The target, an acyl-CoA thioesterase from Chloroflexota: MRFAETDAMGVVHHSAYIVWFEAARVAWMEAIGLPYAEFAASGHHFSVTGLRGEYRAPARFGDVVRVTASLSQLRSRQVTFEYTVTHAETGQLLMTGATDHICVDLEGKMTRIPDVFVERIRSGIEKLAAGHP

The starting binder, an antibody Fv: VH: DVQLQESGPSLVKPSQTLSLTCSVTGDSITSDRWSWIRKFPGNRLEYMGFVIDEKHKKYNPSLKSRISITRDTSKNQYYLDLNSVTTEDTATYYCANSEGRYWGQGTLVTVSA VL: DIVLTQSPATLSVTPGNSVSLSCRASQSVDDWFHWYQQKSHESPRLLIKYADELESGIPSRFSGSGSGTDFTLSINSVETEDFGMYFCQQHAGSPYTFGGGTKLEIK

This is the structural model for those sequences.
């Protein structure tokens, strides 16, 4: 069964942002130089444990949105991402959100983020902030 | 069982480069992050920096212009080069994995004319 | 630089008694925090990682607590082999730093 992207009033259904958040954080990990596929291949995953959001204005079917992710917390076993959703043409803030994650192994048990990946994340954040091309 | 062993000179003259080798046995150096730490007279420890690979290194800013940490995966070794040493660089030098589980024995390096 | 302040500088204890060693960070280090022991003429030995995780092979009389800026190493029923230096370390911010150490000595 599929969710519709818009509700009966022609606006985007509020559950669509969960898919957008996921896409944004996968893209963020690529941009910082640790593709999620490589992280997963090491036997680790970020499992969502919390989700929050605040709707500021509705998006309509056919609107182009810009979803921006950033890492707001990096702990030894946990990460938190924060998101903004803006209208691509007008810049209007449509939504803010956050997701909390734990690092898990292949058996689903909480584990530490491997030390080498922690430092690759930190280095990638520094390079991104320095405006590398 | 992982073992680390520092090697290099015990005496270096001021203005020269201090070069140390850490030999790692029992594991591949590609599987971890590797550090150099030194202990000054008086029990002060200083973290010098680390290497993961050629693209991921970090150095203590106080040493940035003088320090280089490199590795050779074919020899399973990593290295410290510290340029332009002074008597203030006299210390016991340790190699360690960055989690701190494995340490070398430490090697005392004296900088003296 | 993040400054780690260890107290007391020296702690004298009779074997069998329990002690606590303090380390305070000048800013939050979350759980990016370790405790080491170093005896004379030995390399440092990891005791506690990530503030409260006991390293494999370390006796259970050692424990760590705290987060953020205030951290404690506790040794329940000190044994003669426990005397020596204890250092805290943060690796939350570059450069990574150590505390000045606490000497645990026999009373």
């Amino acid at each position: 069964m599929r969710f519709a992207e818009t509700d009966a009033m022609g606006v985007v259904h509020h559950s669509a942002y969960i898919v957008w958040f996921e896409a944004a954080r996968v893209a963020w990990m690529e941009a910082i130089g640790l593709p999620y596929a490589e992280f997963a291949a090491s036997g680790h995953h970020f499992s969502v444990t919390g989700l929050r959001g605040e709707y500021r204005a509705p998006a309509r079917f056919g609107d182009v949105v810009r979803v921006t992710a950033s890492l707001s917390q990096l702990r030894s076993r946990q990460v938190t991402f924060e998101y903004t959703v803006t209208h691509a043409e007008t810049g209007q803030l449509l939504m803010t959100g956050a997701t909390d994650h734990i690092c898990v192994d292949l058996e689903g048990k909480m584990t530490r983020i491997p030390d080498v990946f922690v430092e690759r994340i930190r280095s990638g954040i520094e390079k991104l902030a320095a405006g590398h091309p | 069982d992982v073992q680390l062993q520092e090697s290099g000179p015990s005496l270096v003259k001021p203005s020269q480069t201090l070069s140390l080798t850490c030999s790692v046995t029992g594991d591949s150096i590609t599987s971890d992050r590797w550090s150099w730490i030194r202990k000054f007279p008086g029990n002060r420890l200083e973290y010098m920096g680390f290497v993961i690979d050629e693209k991921h290194k970090k150095y203590n800013p106080s040493l940035k212009s003088r320090i280089s940490i490199t590795r050779d995966t074919s020899k399973n070794q990593y290295y410290l080069d510290l340029n332009s040493v002074t008597t203030e660089d006299t210390a016991t030098y340790y190699c360690a994995n960055s989690e701190g589980r494995y340490w070398g024995q430490g090697t005392l390096v004296t900088v003296s004319a | 630089d993040i400054v780690l302040t260890q107290s007391p500088a020296t702690l004298s204890v009779t074997p069998g008694n329990s002690v606590s060693l303090s380390c305070r960070a000048s800013q939050s280090v979350d759980d990016w925090f370790h405790w080491y022991q170093q005896k004379s003429h030995e390399s440092p030995r990891l005791l506690i990682k990530y503030a409260d995780e006991l390293e494999s092979g370390i006796p259970s009389r050692f424990s760590g607590s705290g987060s953020g800026t205030d951290f404690t190493l506790s040794i329940n029923s000190v044994e003669t082999e426990d005397f020596g230096m204890y250092f805290c370390q943060q690796h939350a911010g570059s450069p990574y730093t150590f505390g000045g150490g606490t000497k645990l000595e026999i009373k």

The site spans a target strand and loop (L71 to S76), the loop residue R112, and a helical stretch (D115 to E126). Target residues have no prefix; binder residues carry H: or L: for the heavy or light chain, each numbered sequentially. All structures and effects on binding are computed rather than measured. Each candidate is made from, and compared with, the best design so far, called the baseline.

Q: H:R33, in CDR-H1, forms salt bridges with D115 and E119. What does H:R33E do?

A: Predicted affinity decreases, and the baseline stays. Both bridges vanish, and the glutamate sits near E119, probably turning attraction into repulsion.

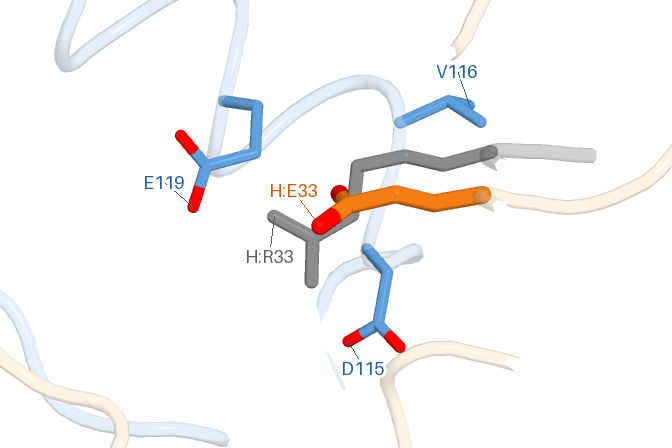
H:R33E near D115, V116 and E119, with the old side chain gray, the new one orange and target residues blue. In every panel, a dashed line is a polar contact in that particular model; the discussion ignores those that don't recur across predictions.

Q: H:F50, in CDR-H2, rests against E119. How does H:F50L fare?

A: It comes out behind in the prediction and is dropped. Leucine makes no lasting contact, while H:I52 loses V116 and H:H56 loses R120. The larger ring may support this whole patch.

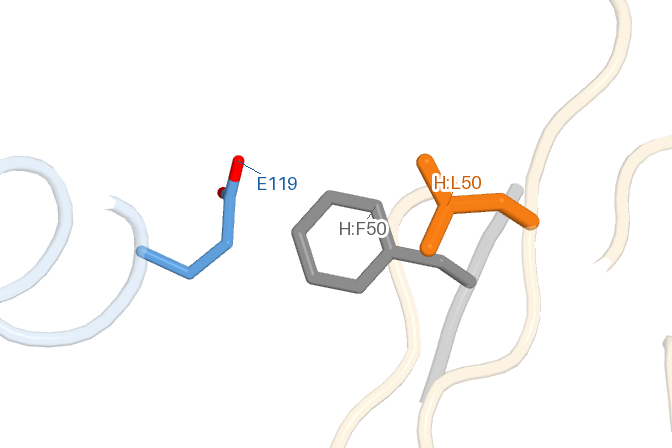
H:F50L beside target E119.

Q: L:D31, in CDR-L1, hydrogen-bonds to the backbone and side chain of S76. What follows from L:D31T?

A: A predicted gain, making this the baseline. Threonine only grazes R75, but H:S98 now packs against D115. The local contacts do not readily explain the gain.

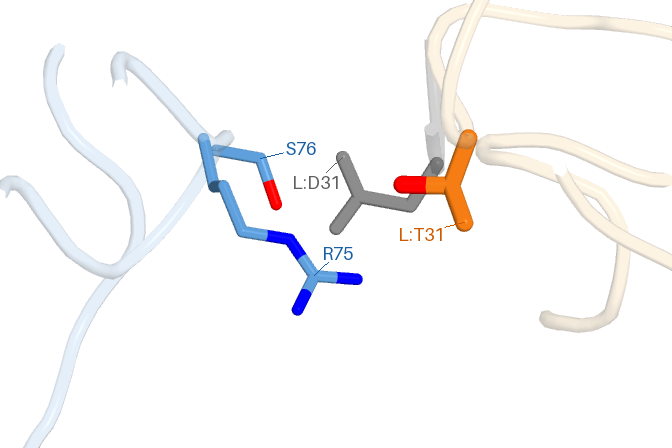
L:D31T with target R75 and S76.

Q: H:I52 touches V116, L:Y50 lies against S76 and R112, and L:E53 now pairs with R112. What happens with H:I52S, L:Y50R and L:E53Q together?

A: The candidate is expected to be a much weaker binder and is set aside. It cannot be placed reliably on the target. Lost packing and a more positive surface near R112 are plausible causes, though no edit is isolated.

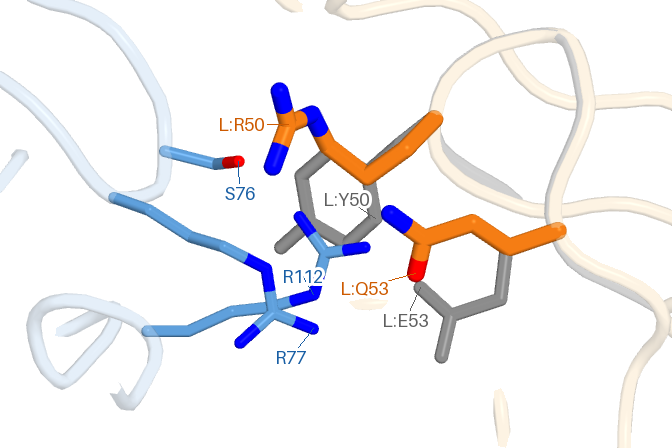
L:Y50R and L:E53Q laid onto the earlier pose, near target S76, R77 and R112.

Q: H:D32 brushes V116, L:D30 forms a salt bridge with R75, and L:A92 just reaches R122. What about H:D32G, L:D30I and L:A92K?

A: The predicted loss is large, so the baseline holds. The pose is too uncertain to read. Lysine near R122 might be repelled, but its effect cannot be separated from the others.

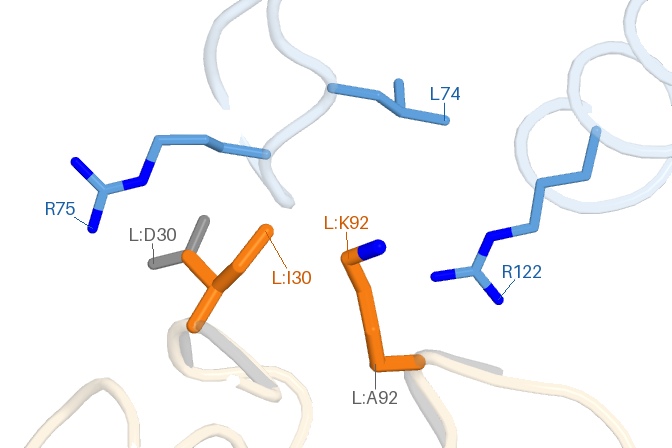
L:D30I and L:A92K laid onto the earlier pose, near target L74, R75 and R122.

Q: H:R101, in CDR-H3, has no persistent target contact. What does H:R101E bring?

A: Predicted affinity decreases, and the candidate is dropped. Glutamate finds no partner either. Elsewhere, H:K58 gains a salt bridge with E119 and H:S98 loses its packing on D115, so the effect seems indirect.

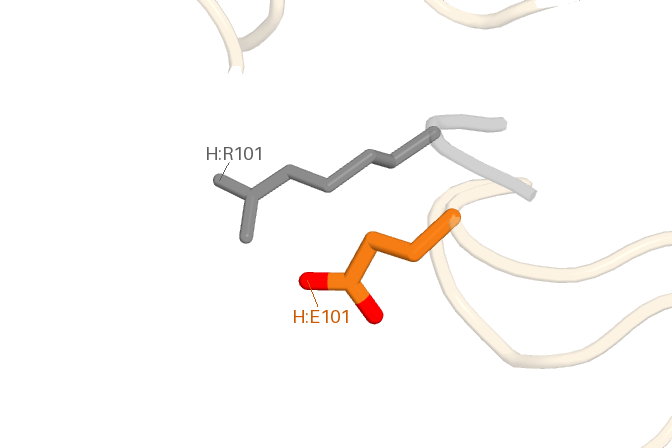
H:R101E, with no target residue close enough to draw.

Q: L:W32 lies against L74, R75, S76 and V118, while H:D32 still brushes V116 and L:D30 pairs with R75. How do H:D32G, L:D30I and L:W32F combine?

A: They come out far ahead in the prediction and enter the baseline. The pose shifts: L:I30 packs against S72 and I125, L:F32 meets L71, L74, R122 and I125, and H:G32 grazes D115. H:R33 trades its D115 salt bridge for packing and a backbone hydrogen bond, H:H56 moves from R120 to V116, and H:K58 loses its bridge to E126.

The smaller ring may let CDR-L1 settle onto the hydrophobic patch of L71, L74 and I125. The earlier candidate sharing two of these edits also carried L:A92K, however, so L:W32F cannot take sole credit.

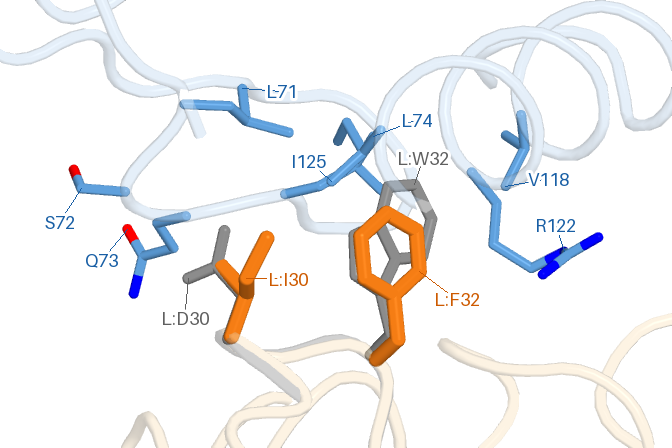
L:W32F and L:D30I near target L71, S72, L74, R122 and I125, with the old binder laid onto the new pose.

Q: L:Y96, in CDR-L3, hydrogen-bonds to E119 and R122 and leans on the latter. What does removing its hydroxyl with L:Y96F do?

A: Predicted affinity decreases sharply, and the baseline is unchanged. No dependable pose emerges. In this baseline, the hydroxyl's bonds may be needed to hold the binder in place.

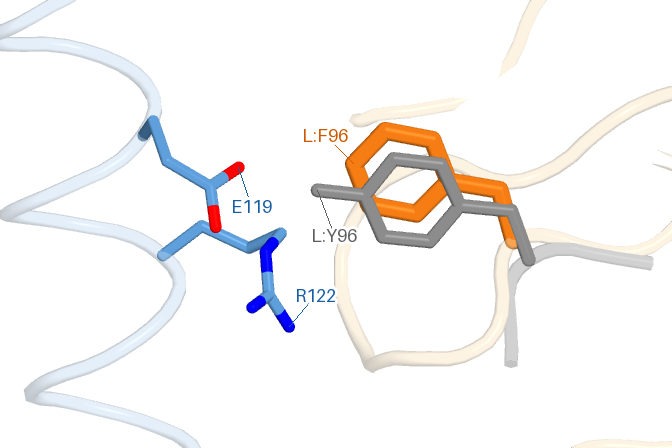
L:Y96F laid onto the earlier pose, near target E119 and R122.

Q: L:I30 contacts S72 and I125, and framework residue L:K49 skims S76. Where do L:I30R and L:K49R lead?

A: To a large predicted loss; neither is kept. L:R30 still touches I125 and hydrogen-bonds to the L71 backbone. L:R49 hydrogen-bonds to S76 but sits near R112. That repulsion, or putting a charge on the hydrophobic patch, may outweigh the new bonds.

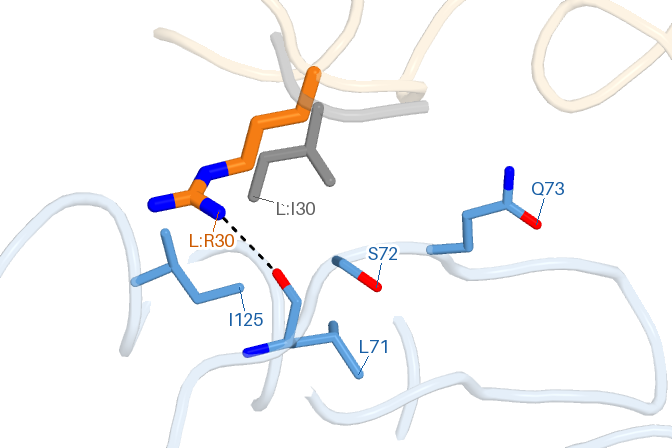
L:I30R with target L71, S72, Q73 and I125.

Q: H:G32 grazes D115, L:F32 sits against L71, L74, R122 and I125, and L:F33 has no stable target contact. What comes of H:G32D, L:F32W and L:F33L?

A: This candidate falls far behind in the prediction and is discarded. Its placement is uncertain. Tryptophan may be too bulky for the shifted pose, or the other edits may reshape their loops.

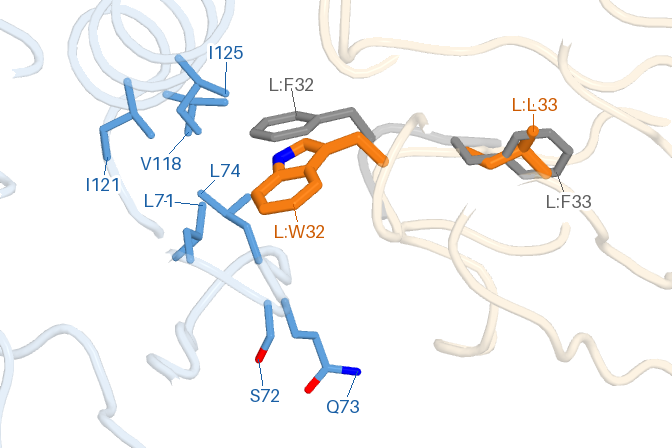
L:F32W and L:F33L laid onto the earlier pose, near target L71, L74, V118, I121 and I125.

Q: L:Y50, in CDR-L2, now covers L74, R75 and S76. How does L:Y50V compare?

A: A much weaker binder is expected, so tyrosine stays. The model gives no trustworthy pose. Short, branched valine probably cannot span the surface that the ring covers.

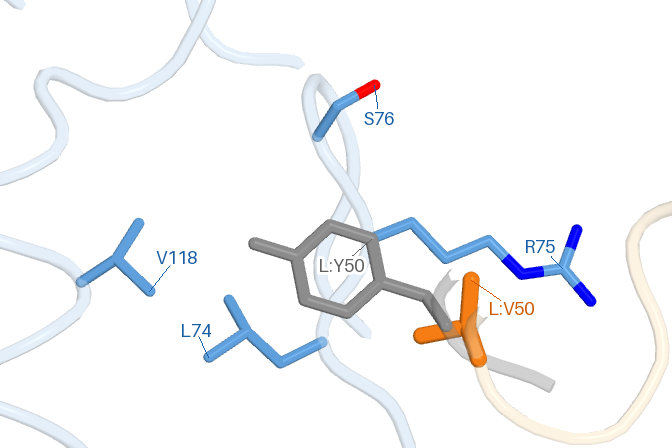
L:Y50V with target L74, R75, S76 and V118.

Q: H:R101 still lacks a steady partner, and L:Y96 still bonds to E119 and R122. What happens when H:R101E and L:Y96F come together?

A: Predicted affinity increases, and both join the baseline. H:E101 forms a salt bridge with R112, while L:F96 keeps its packing on R122 without the hydrogen bonds.

L:Y96F alone is a large predicted loss on the same baseline, so H:R101E makes the difference, probably by supplying another anchor. The shifted pose may explain why glutamate reaches R112 only now. Whether L:Y96F itself helps here is untested.

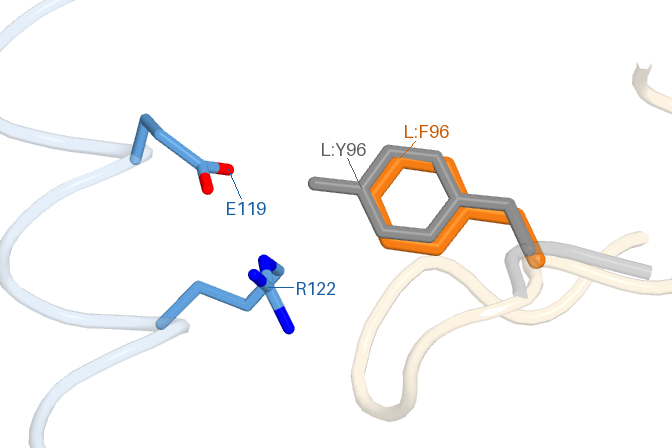
L:Y96F with target E119 and R122.

Q: H:E99 forms a salt bridge with R112 but lies near the like-charged D115, and L:H91 lightly touches V118 and R122. What do H:E99R and L:H91Y yield?

A: A large predicted loss, leaving the baseline in place. Without a reliable pose, the cause is open: arginine may repel R112, or tyrosine may crowd the helix.

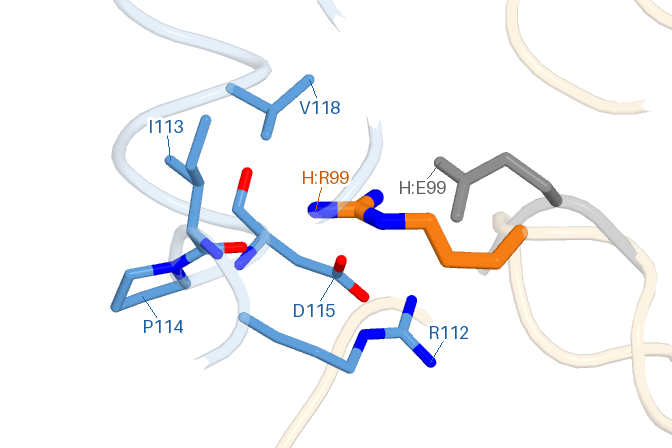
H:E99R laid onto the earlier pose, near target R112, D115 and V118.

Q: H:F50 rests against E119, and L:D52 forms a salt bridge with R75. How do H:F50N and L:D52L fare?

A: They come out far behind in the prediction and are not carried forward. H:N50 loses steady contact, and L:L52 merely brushes Q73. H:R33 gains a bridge to E119, but H:S98 loses its hydrogen bond to D115 and L:E53 its packing on S76. Losing the ring probably hurts, as with H:F50L, and losing the R75 bridge may add to that.

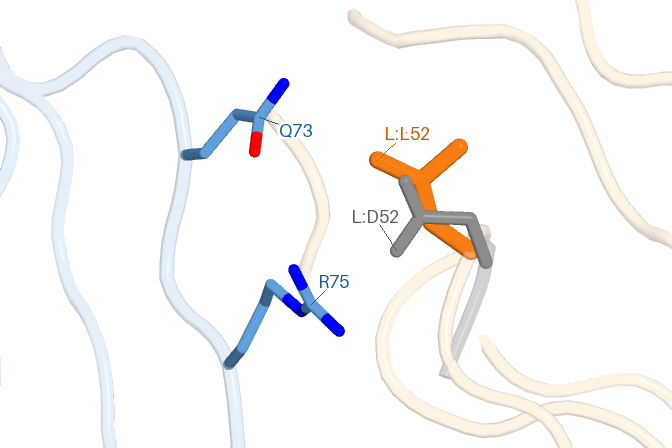
L:D52L with target Q73 and R75.

The best design overall: VH: DVQLQESGPSLVKPSQTLSLTCSVTGDSITSGRWSWIRKFPGNRLEYMGFVIDEKHKKYNPSLKSRISITRDTSKNQYYLDLNSVTTEDTATYYCANSEGEYWGQGTLVTVSA VL: DIVLTQSPATLSVTPGNSVSLSCRASQSVITFFHWYQQKSHESPRLLIKYADELESGIPSRFSGSGSGTDFTLSINSVETEDFGMYFCQQHAGSPFTFGGGTKLEIK

It carries H:D32G, H:R101E, L:D30I, L:D31T, L:W32F and L:Y96F. It is expected to be a much stronger binder than the start, and its interface is modelled with confidence.

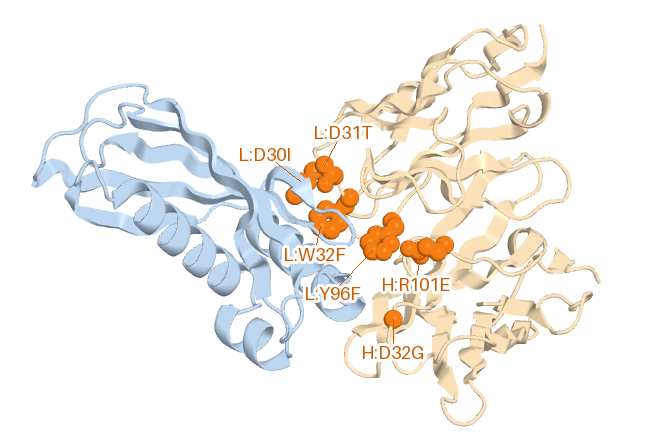
The final complex, with the target pale blue, the binder pale orange and side chains that differ from the start as orange spheres.

The predictions favor moderately sized hydrophobic side chains, L:I30 and L:F32, against target L71, L74 and I125, with neutral L:T31 hydrogen-bonding to the L74 backbone. They favor aromatic rings at L:Y50, across L74 to S76, and at H:F50, against E119. Acids suit the target's loop arginines: H:E99 and H:E101 pair with R112, and L:D52 with R75. Along the helix, H:R33 and H:S98 hold D115, H:I52 covers V116, and L:F96 packs against R122.

The predictions disfavor an acid in place of H:R33, smaller side chains at H:F50 or L:Y50, and removing the L:Y96 hydroxyl without H:E101. Added positive charge near R112 also looks best avoided, though that evidence comes only from combined edits.